Antibody edits against a PRD domain-containing protein

The target is a PRD domain-containing protein from Bacillales, and the sequence shown may be one domain of it. The binder is an antibody Fv.

Target sequence: MDTLLERLEILEKSNVITENAKAICSKVIEQFVDEENASRYSMLITHLAMAVTRIERNETVYSPPDIIMNEVYLSSHFPAAVEKVAMIEKWMNGNFPEEERKFLYMHFVNVLSKP

Starting design: VH: EVQLVQSGAEVKKPGASVKVSCKASGYDITDYIMYWVRQAPGQGLEWIGEINIGKRRINFNEKFKSRATLTVDTSTSTAYLELSSLRSEDTAVYYCARESADDYWGQGTLVTVSS VL: DIQMTQSPSSLSASVGDRVTITCKASQNIHYFLAWFQQKPGKAPKGLIYSATNLESGVPSRFSGSGSGTDFTLTISSLQPEDFATYYCQQDLNNKLTFGQGTKVEIK

Folding the sequences together gives this model.
């Protein structure tokens, strides 16, 4: 919990992520992360901070391979992943580009599939 | 479909307590924050507090912290707001709402506090 | 606490008018601002989330703009069903704060 917030502070102070990216990730931590699941969210939180920052800086990414995304779409956790991403989009100015949304689906399916 | 259905109107005397219920259907109540808002006659909206069952976290507006209790009965999918030591100033319509990608509010519960 | 100040507190307008309502935050809230519409006897209804994005099913005559501390809700051509009270709301710190409301009345 505190380690994730401290990492976000360091990334923001070094201009690796924007202030808004830190604010969105702090909200995700507050809403979804506790002491029991914090380690599972570490990669997701870092990726999210970078994704928001890329969007604000007009930077893009390539989509994940279709083979990987087919597995994600078939997961029993995919509907929950879609909802989590949609909730985050309510805090953003605009929606994630499809490429970024796909990476977030991957991360959420991974986090949700393992205690 | 997601629905939030609140208990009926209440009339209370000063010093009493009231417990307003909010029955959630169409989703798992433990997956979302439920928050409570009130509106006195002719006045604006006032946030009372919120409950996150999944994180076992409750946050209050400091104004209400000493008198308000938020609980959830997961077996009936029902959230509760209890407000004690009622005063005439607590006369209001009380709303529950789900913090989520979509906007869902209960229909409101009028609580009237009069001598 | 983050204070949200709306102006005006009320306004009178005719069908077809362009209506502008402003909301000012006491500190930078980035894009963590929503707009709600409320009619008498009804629960609030979300209109705008994240300062600029329309909620599903909201007519395109509604728009939101701004970021940081200064935000605007615009109704480009007021319709009879738009006479209501409008609230802004911030949720940056999970301690929600509402503006005091703007009542839009028929002229």
């Amino acid at each position: 919990m505190d380690t994730l917030l401290e990492r976000l502070e360091i990334l923001e102070k070094s201009n690796v992520i924007t202030e808004n990216a830190k604010a969105i990730c702090s909200k995700v931590i507050e809403q979804f992360v506790d002491e029991e699941n914090a380690s599972r969210y570490s990669m997701l939180i870092t990726h999210l901070a970078m994704a928001v920052t890329r969007i604000e800086r007009n930077e893009t990414v390539y989509s994940p391979p279709d083979i990987i995304m087919n597995e994600v779409y078939l997961s029993s956790h995919f509907p929950a992943a879609v909802e989590k991403v949609a909730m985050i989009e309510k805090w953003m100015n605009g929606n994630f580009p499809e490429e970024e949304r796909k990476f977030l689906y991957m991360h959420f399916v991974n986090v949700l599939s393992k205690p | 479909e997601v629905q939030l259905v609140q208990s009926g109107a209440e009339v209370k005397k000063p010093g009493a307590s009231v417990k307003v219920s909010c029955k959630a259907s169409g989703y798992d109540i433990t997956d979302y924050i439920m928050y409570w808002v009130r509106q006195a006659p002719g006045q604006g909206l006032e946030w009372i507090g919120e409950i996150n069952i999944g994180k076992r976290r409750i946050n209050f507006n400091e104004k209400f912290k000493s008198r308000a209790t938020l609980t959830v009965d997961t077996s009936t999918s029902t959230a509760y707001l209890e407000l004690s030591s009622l005063r005439s100033e607590d006369t209001a319509v009380y709303y529950c709402a789900r913090e989520s990608a979509d906007d869902y509010w209960g229909q409101g519960t009028l609580v009237t506090v009069s001598s | 606490d983050i204070q949200m100040t709306q102006s005006p507190s009320s306004l009178s307008a005719s069908v077809g008018d362009r209506v502008t309502i402003t909301c000012k935050a006491s500190q930078n809230i980035h894009y963590f601002l929503a707009w709600f519409q409320q009619k008498p006897g009804k629960a609030p209804k979300g209109l705008i989330y994240s300062a600029t994005n329309l909620e599903s099913g909201v007519p395109s005559r509604f728009s939101g703009s701004g970021s940081g501390t200064d935000f605007t809700l615009t109704i480009s051509s007021l319709q009879p069903e738009d006479f209501a009270t409008y609230y802004c709301q911030q949720d940056l710190n999970n301690k929600l704060t509402f503006g005091q409301g703007t009542k839009v009345e028929i002229k």

The site spans target residues 19–34 and 83–95, each stretch running from a helix into a loop. Numbering is sequential along each chain, not by an antibody scheme. Antibody residues are marked heavy-chain or light-chain; all others are the target's. Every structure and outcome here is a prediction, and no binding has been measured. Each candidate is built on and compared with the incumbent, the best design so far.

1. What does heavy-chain E99Y/light-chain N93S do, given that heavy-chain Glu99 in CDR-H3 only grazes Lys27, Gln31, Met87 and Trp91, and light-chain Asn93 in CDR-L3 has no lasting contact? The candidate scores far above the start and becomes the incumbent. The tyrosine packs against Gln31, Met87 and Lys90 and hydrogen-bonds to Trp91, while the serine's backbone bonds to Lys27. The ring probably fills underused space, though this candidate cannot separate the two edits.

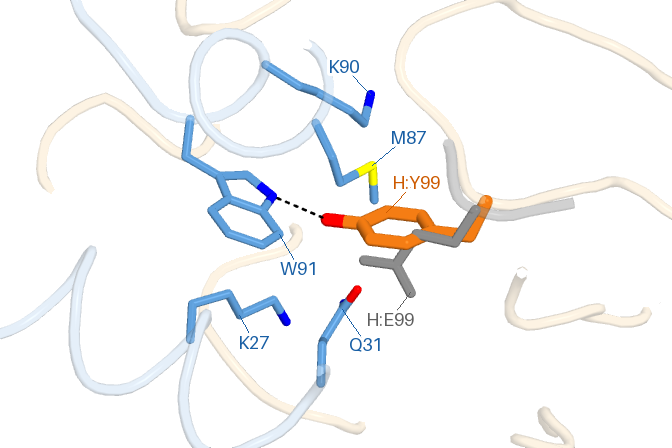
Heavy-chain E99Y near Lys27, Gln31, Met87, Lys90 and Trp91, with the old side chain gray, the new one orange and target residues blue. In every panel, a dashed line is a polar contact in that particular model; the text counts only contacts that most of the models share.

2. Light-chain Asp91 in CDR-L3 hydrogen-bonds to Lys27 through its backbone, so how does D91Y fare? It is predicted to be strongly deleterious. Tyrosine keeps that bond, bonds to the Lys90 backbone and touches Trp91, but light-chain Ser93 loses Lys27 and light-chain His30 loses Asn20. The ring may displace its neighbors, and it removes a negative charge near target lysines.

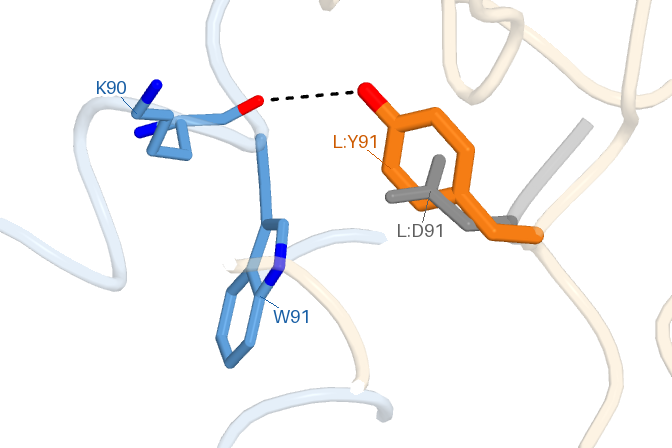
Light-chain D91Y beside Lys90 and Trp91.

3. What about light-chain N53K, replacing a CDR-L2 asparagine that hydrogen-bonds to the Met92 backbone? This candidate outperforms the incumbent in silico and takes its place. Lysine bonds to Asn95 and the backbones of Glu89 and Gly94, and lies against Gly94. Its length and positive charge likely suit the carbonyls exposed where the helix ends, outweighing a lost bond between light-chain Thr52 and Asn93.

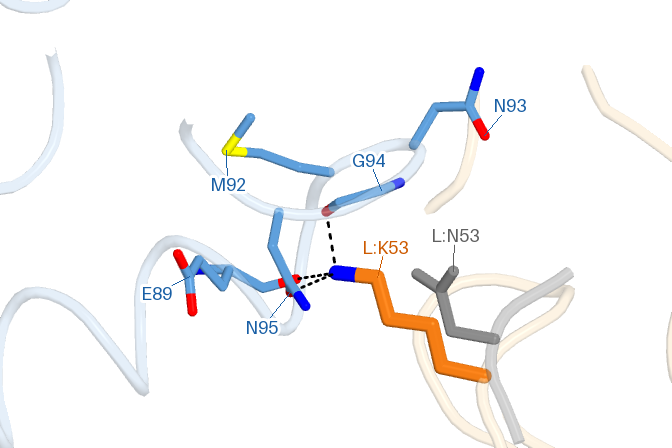
Light-chain N53K with Glu89, Met92, Asn93, Gly94 and Asn95.

4. Light-chain Ser50 in CDR-L2 hydrogen-bonds to the backbones of Lys90 and Met92. How does S50Y compare? It scores far below the incumbent, and the antibody can no longer be placed reliably on the target. A ring probably cannot fit where serine sits so close to the target's main chain.

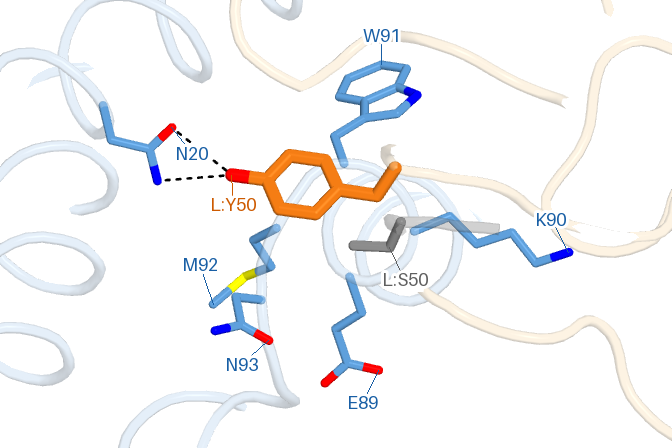
Light-chain S50Y near Lys90, Trp91, Met92 and Asn93.

5. What follows from heavy-chain Y99F, which removes the hydroxyl from the tyrosine contacting Gln31, Met87, Lys90 and Trp91? The edit is expected to hurt. Phenylalanine holds no persistent contact, and the backbone bonds from light-chain Leu92 and Ser93 to Lys27 disappear. The hydroxyl's bond to Trp91 seems to anchor the ring.

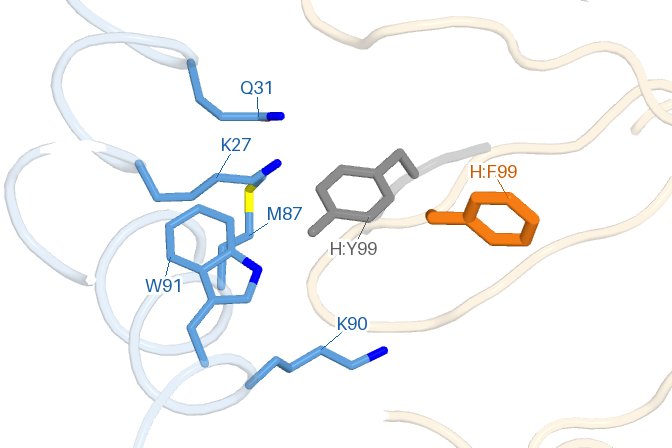
Heavy-chain Y99F among Lys27, Gln31, Met87, Lys90 and Trp91.

6. Light-chain Phe32 in CDR-L1 rests against Ala23, Ile24, Lys27 and Trp91, so what is the effect of F32V? The candidate underperforms in silico by a wide margin. Valine reaches only Trp91, and is probably too short to cover this largely nonpolar patch between the helices.

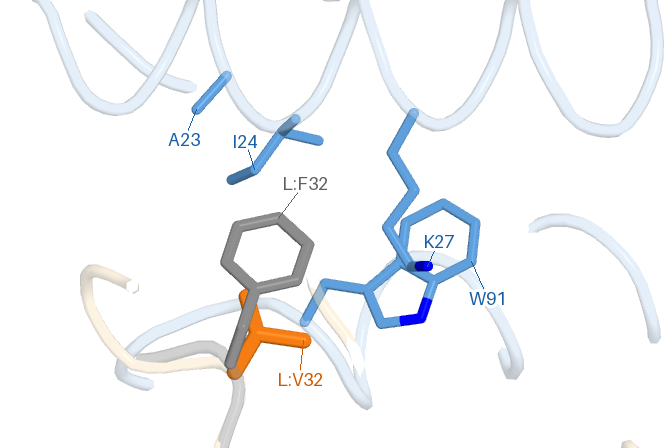
Light-chain F32V facing Ala23, Ile24, Lys27 and Trp91.

7. How does light-chain Y31I/L92S fare, when Tyr31 in CDR-L1 packs against and hydrogen-bonds to target Asn93, and Leu92 in CDR-L3 bonds to Lys27 through its backbone? The pair is predicted to be highly deleterious, leaving no dependable binding arrangement. Isoleucine lacks tyrosine's hydroxyl and serine lacks leucine's bulk, but either edit, or both, could be responsible.

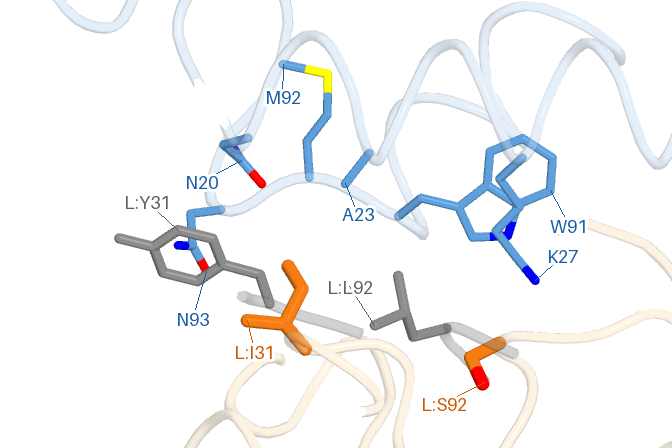
Light-chain Y31I/L92S near Asn20, Ala23, Lys27, Trp91, Met92 and Asn93.

8. What if heavy-chain Y99F, at the tyrosine bonded to Trp91, is joined by light-chain Y49D, at a framework tyrosine lying against Lys90? The combination scores below the incumbent. Aspartate keeps touching Lys90 and forms a salt bridge with it, but light-chain Asp91 loses its own bridge to that lysine, and the phenylalanine again lacks steady contact. The outcome resembles Y99F alone, suggesting no rescue by the new charge.

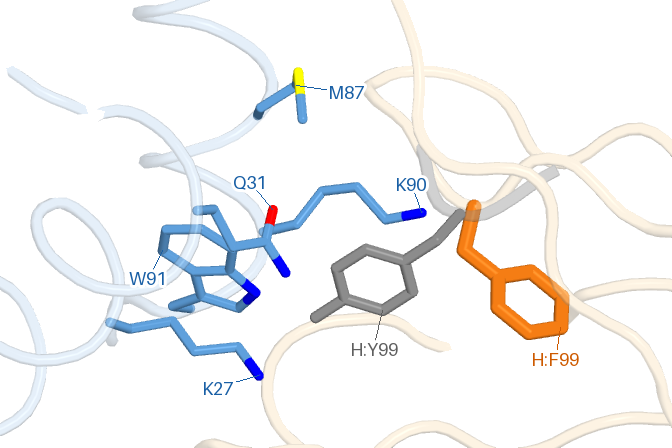
Heavy-chain Y99F with Lys27, Gln31, Met87, Lys90 and Trp91.

9. Light-chain Phe32 covers Ala23, Ile24, Lys27 and Trp91, and light-chain Ser50 bonds to the Lys90 and Met92 backbones. What does F32Y/S50R do? It is expected to hurt badly, and no trustworthy complex emerges. Crowding by arginine would fit the S50Y result, but the effect of F32Y alone remains unknown.

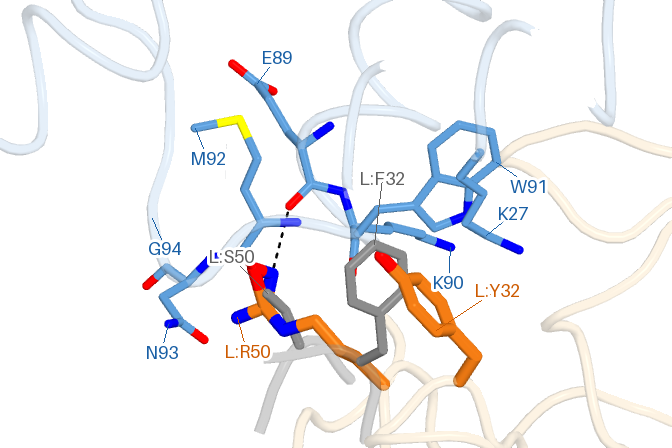
Light-chain F32Y/S50R near Lys27, Lys90, Trp91, Met92 and Asn93.

10. What happens with light-chain Y49E, which puts an acid in place of the framework ring touching Lys90? The edit is predicted to be neutral, and the incumbent stays. Glutamate still packs against Lys90 and adds a salt bridge. The attraction may merely repay the cost of losing the ring and pulling charged groups from water.

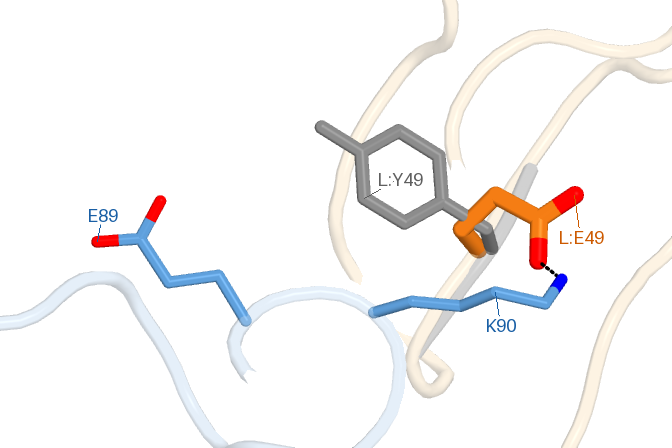
Light-chain Y49E beside Glu89 and Lys90.

11. Heavy-chain Lys55 in CDR-H2 bonds to the backbones of Ile29, Glu30 and Val33 and touches Glu30, Gln31 and Asp34, so how does K55R compare? It scores about level with the incumbent and is not kept. Arginine instead bonds to the Phe32 backbone, packs along Phe32, Val33 and Asp34, and forms a salt bridge with Asp34. Either long, positive side chain seems to suit this helix end.

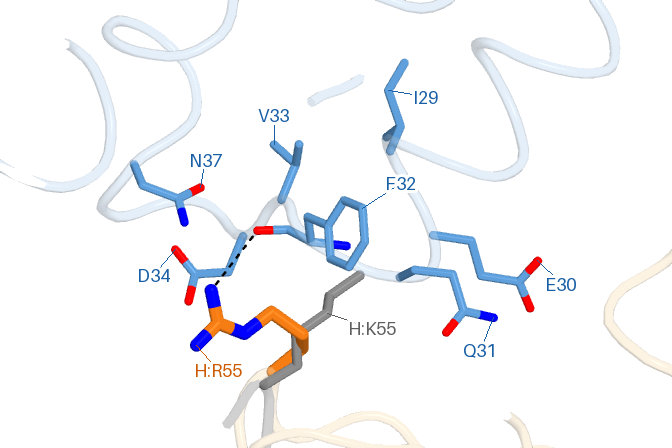
Heavy-chain K55R near Ile29, Glu30, Gln31, Phe32, Val33 and Asp34.

12. What comes of heavy-chain A101P, at a CDR-H3 alanine resting on Ala86? It is predicted to be beneficial and is carried forward in the new incumbent. Proline keeps Ala86 and also packs against Met87 and Lys90. Its ring likely adds nonpolar contact along the helix and may stiffen the antibody loop.

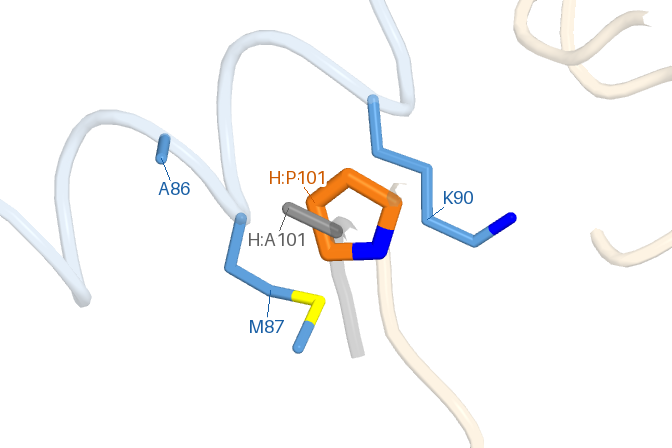
Heavy-chain A101P against Ala86, Met87 and Lys90.

13. Heavy-chain Tyr99 contacts Gln31, Met87, Lys90 and Trp91. What does Y99E, restoring the starting residue, do now? The candidate falls far below the incumbent in silico. Glutamate forms a salt bridge with Lys27 and a hydrogen bond to Gln31, but these apparently cannot replace the anchored ring. Since light-chain Ser93 remains, this isolates the tyrosine's value and suggests it drove much of the first candidate's gain.

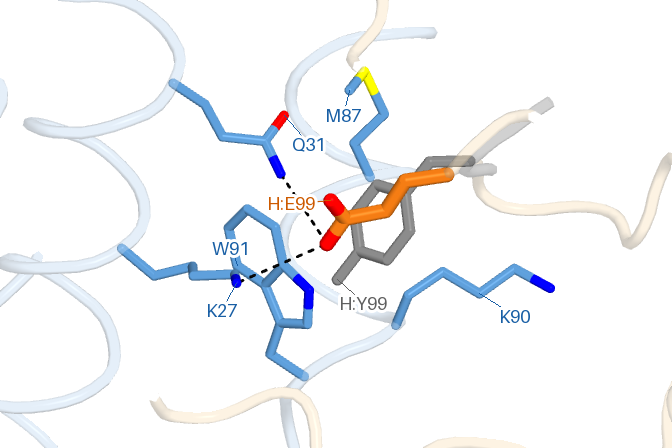
Heavy-chain Y99E among Lys27, Gln31, Met87, Lys90 and Trp91.

14. How does light-chain F32L fare, putting leucine in place of the ring on Ala23, Ile24, Lys27 and Trp91? It is expected to hurt considerably. Leucine touches Lys27 and Trp91 but, like valine, misses Ala23 and Ile24. Being nonpolar is apparently not enough without phenylalanine's breadth.

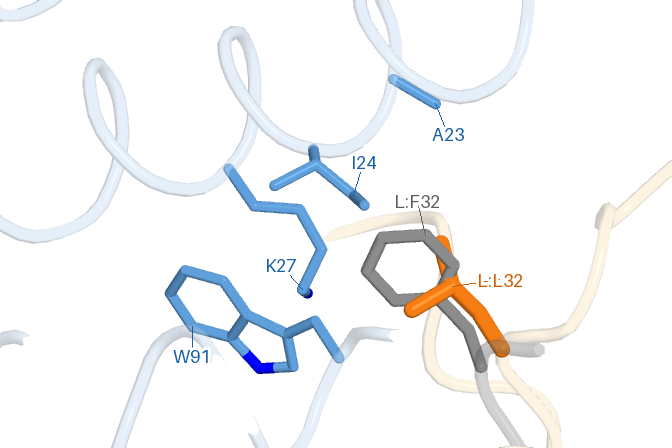
Light-chain F32L facing Ala23, Ile24, Lys27 and Trp91.

15. Light-chain Ser50 bonds to the Lys90 and Met92 backbones, so what does the acid introduced by S50E do? The edit is predicted to be strongly deleterious, and the modelled complex becomes unreliable. Glutamate is probably too long here, and its carboxylate cannot donate hydrogen bonds to backbone carbonyls.

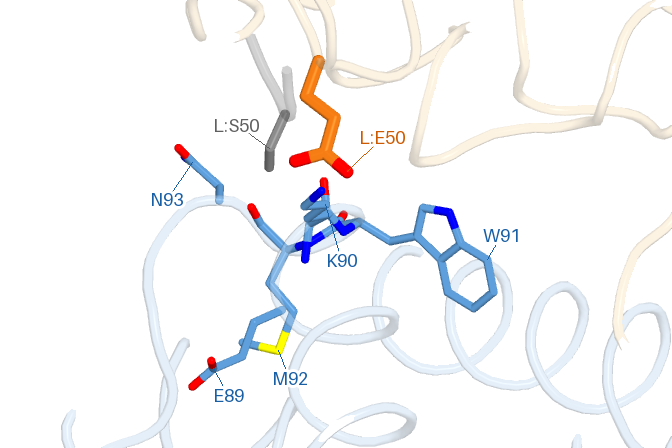
Light-chain S50E near Glu89, Lys90, Trp91, Met92 and Asn93.

16. What about heavy-chain Y99K/light-chain S50G, replacing both the tyrosine bonded to Trp91 and the serine bonded to the Lys90 and Met92 backbones? This candidate scores far below the incumbent. The new lysine loses the ring's packing and sits near the like-charged Lys27, while glycine retains only a backbone-to-backbone bond with Lys90. Both changes plausibly cost something, in unknown shares.

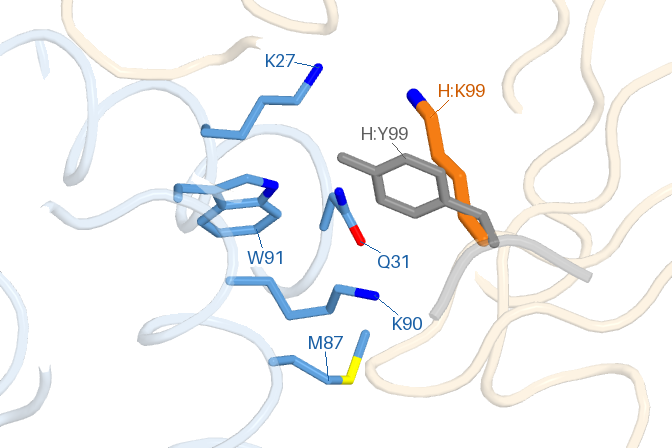
Heavy-chain Y99K among Lys27, Gln31, Met87, Lys90 and Trp91.

17. How does heavy-chain Y99D compare, with a short acid replacing the ring that contacts Gln31, Met87, Lys90 and Trp91? It greatly underperforms in silico. Aspartate only hydrogen-bonds to Gln31. As with glutamate, polar contact seems a poor exchange for a ring that both packs and bonds to Trp91.

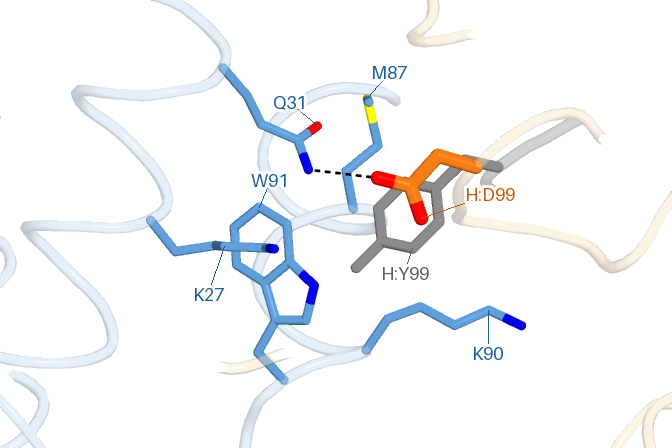
Heavy-chain Y99D among Lys27, Gln31, Met87, Lys90 and Trp91.

18. What does light-chain S50T do, adding a methyl group to the serine that bonds to the Lys90 and Met92 backbones? It is expected to hurt a great deal. Threonine keeps the Lys90 bond and packs against Trp91 and Met92, but loses the Met92 bond, while heavy-chain Asn52 and Lys55 lose contacts with Gln31. Even this little extra bulk may shift how the antibody sits.

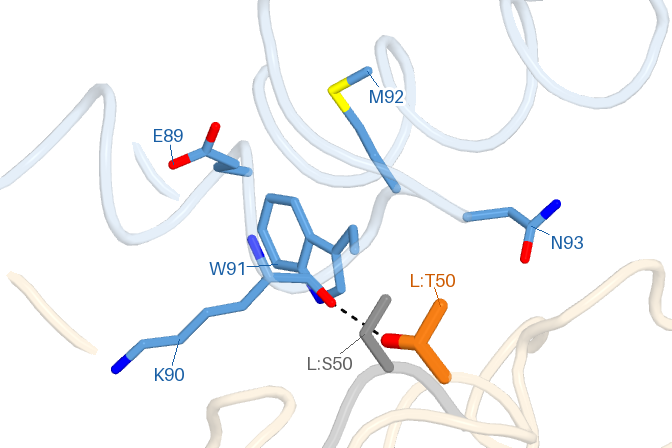
Light-chain S50T near Glu89, Lys90, Trp91, Met92 and Asn93.

The best design overall is candidate 12, carrying heavy-chain E99Y/A101P and light-chain N53K/N93S. It scores far above the start, and its interface is predicted with confidence.

Final design: VH: EVQLVQSGAEVKKPGASVKVSCKASGYDITDYIMYWVRQAPGQGLEWIGEINIGKRRINFNEKFKSRATLTVDTSTSTAYLELSSLRSEDTAVYYCARYSPDDYWGQGTLVTVSS VL: DIQMTQSPSSLSASVGDRVTITCKASQNIHYFLAWFQQKPGKAPKGLIYSATKLESGVPSRFSGSGSGTDFTLTISSLQPEDFATYYCQQDLSNKLTFGQGTKVEIK

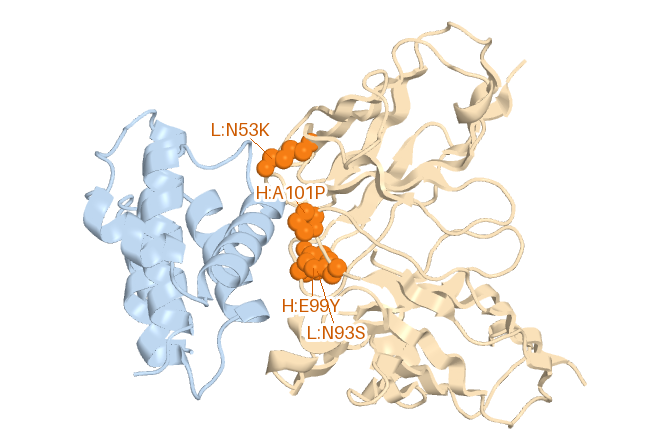
The final complex, with the target pale blue, the binder pale orange and side chains that differ from the start as orange spheres.

The predictions favor a binder with two rings set between the target's helices. One is tyrosine at heavy-chain 99, packing against Gln31, Met87 and Lys90 with a hydrogen bond to Trp91. The other is phenylalanine at light-chain 32, covering Ala23, Ile24, Lys27 and Trp91. Proline at heavy-chain 101 extends the packing along Ala86, Met87 and Lys90.

At the helix ends, they favor hydrogen-bond donors of fitting length: a small serine at light-chain 50, lysine at light-chain 53, and lysine or arginine at heavy-chain 55. The CDR-L3 backbone holds Lys27 in the best design, and light-chain 49 tolerates glutamate as well as tyrosine.

The predictions argue against anything larger than serine at light-chain 50, smaller aliphatic residues at light-chain 32, tyrosine at light-chain 91, and acids or phenylalanine at heavy-chain 99. New salt bridges bring no clear predicted gain in these candidates, so a close fit and well-placed hydrogen bonds appear to matter more.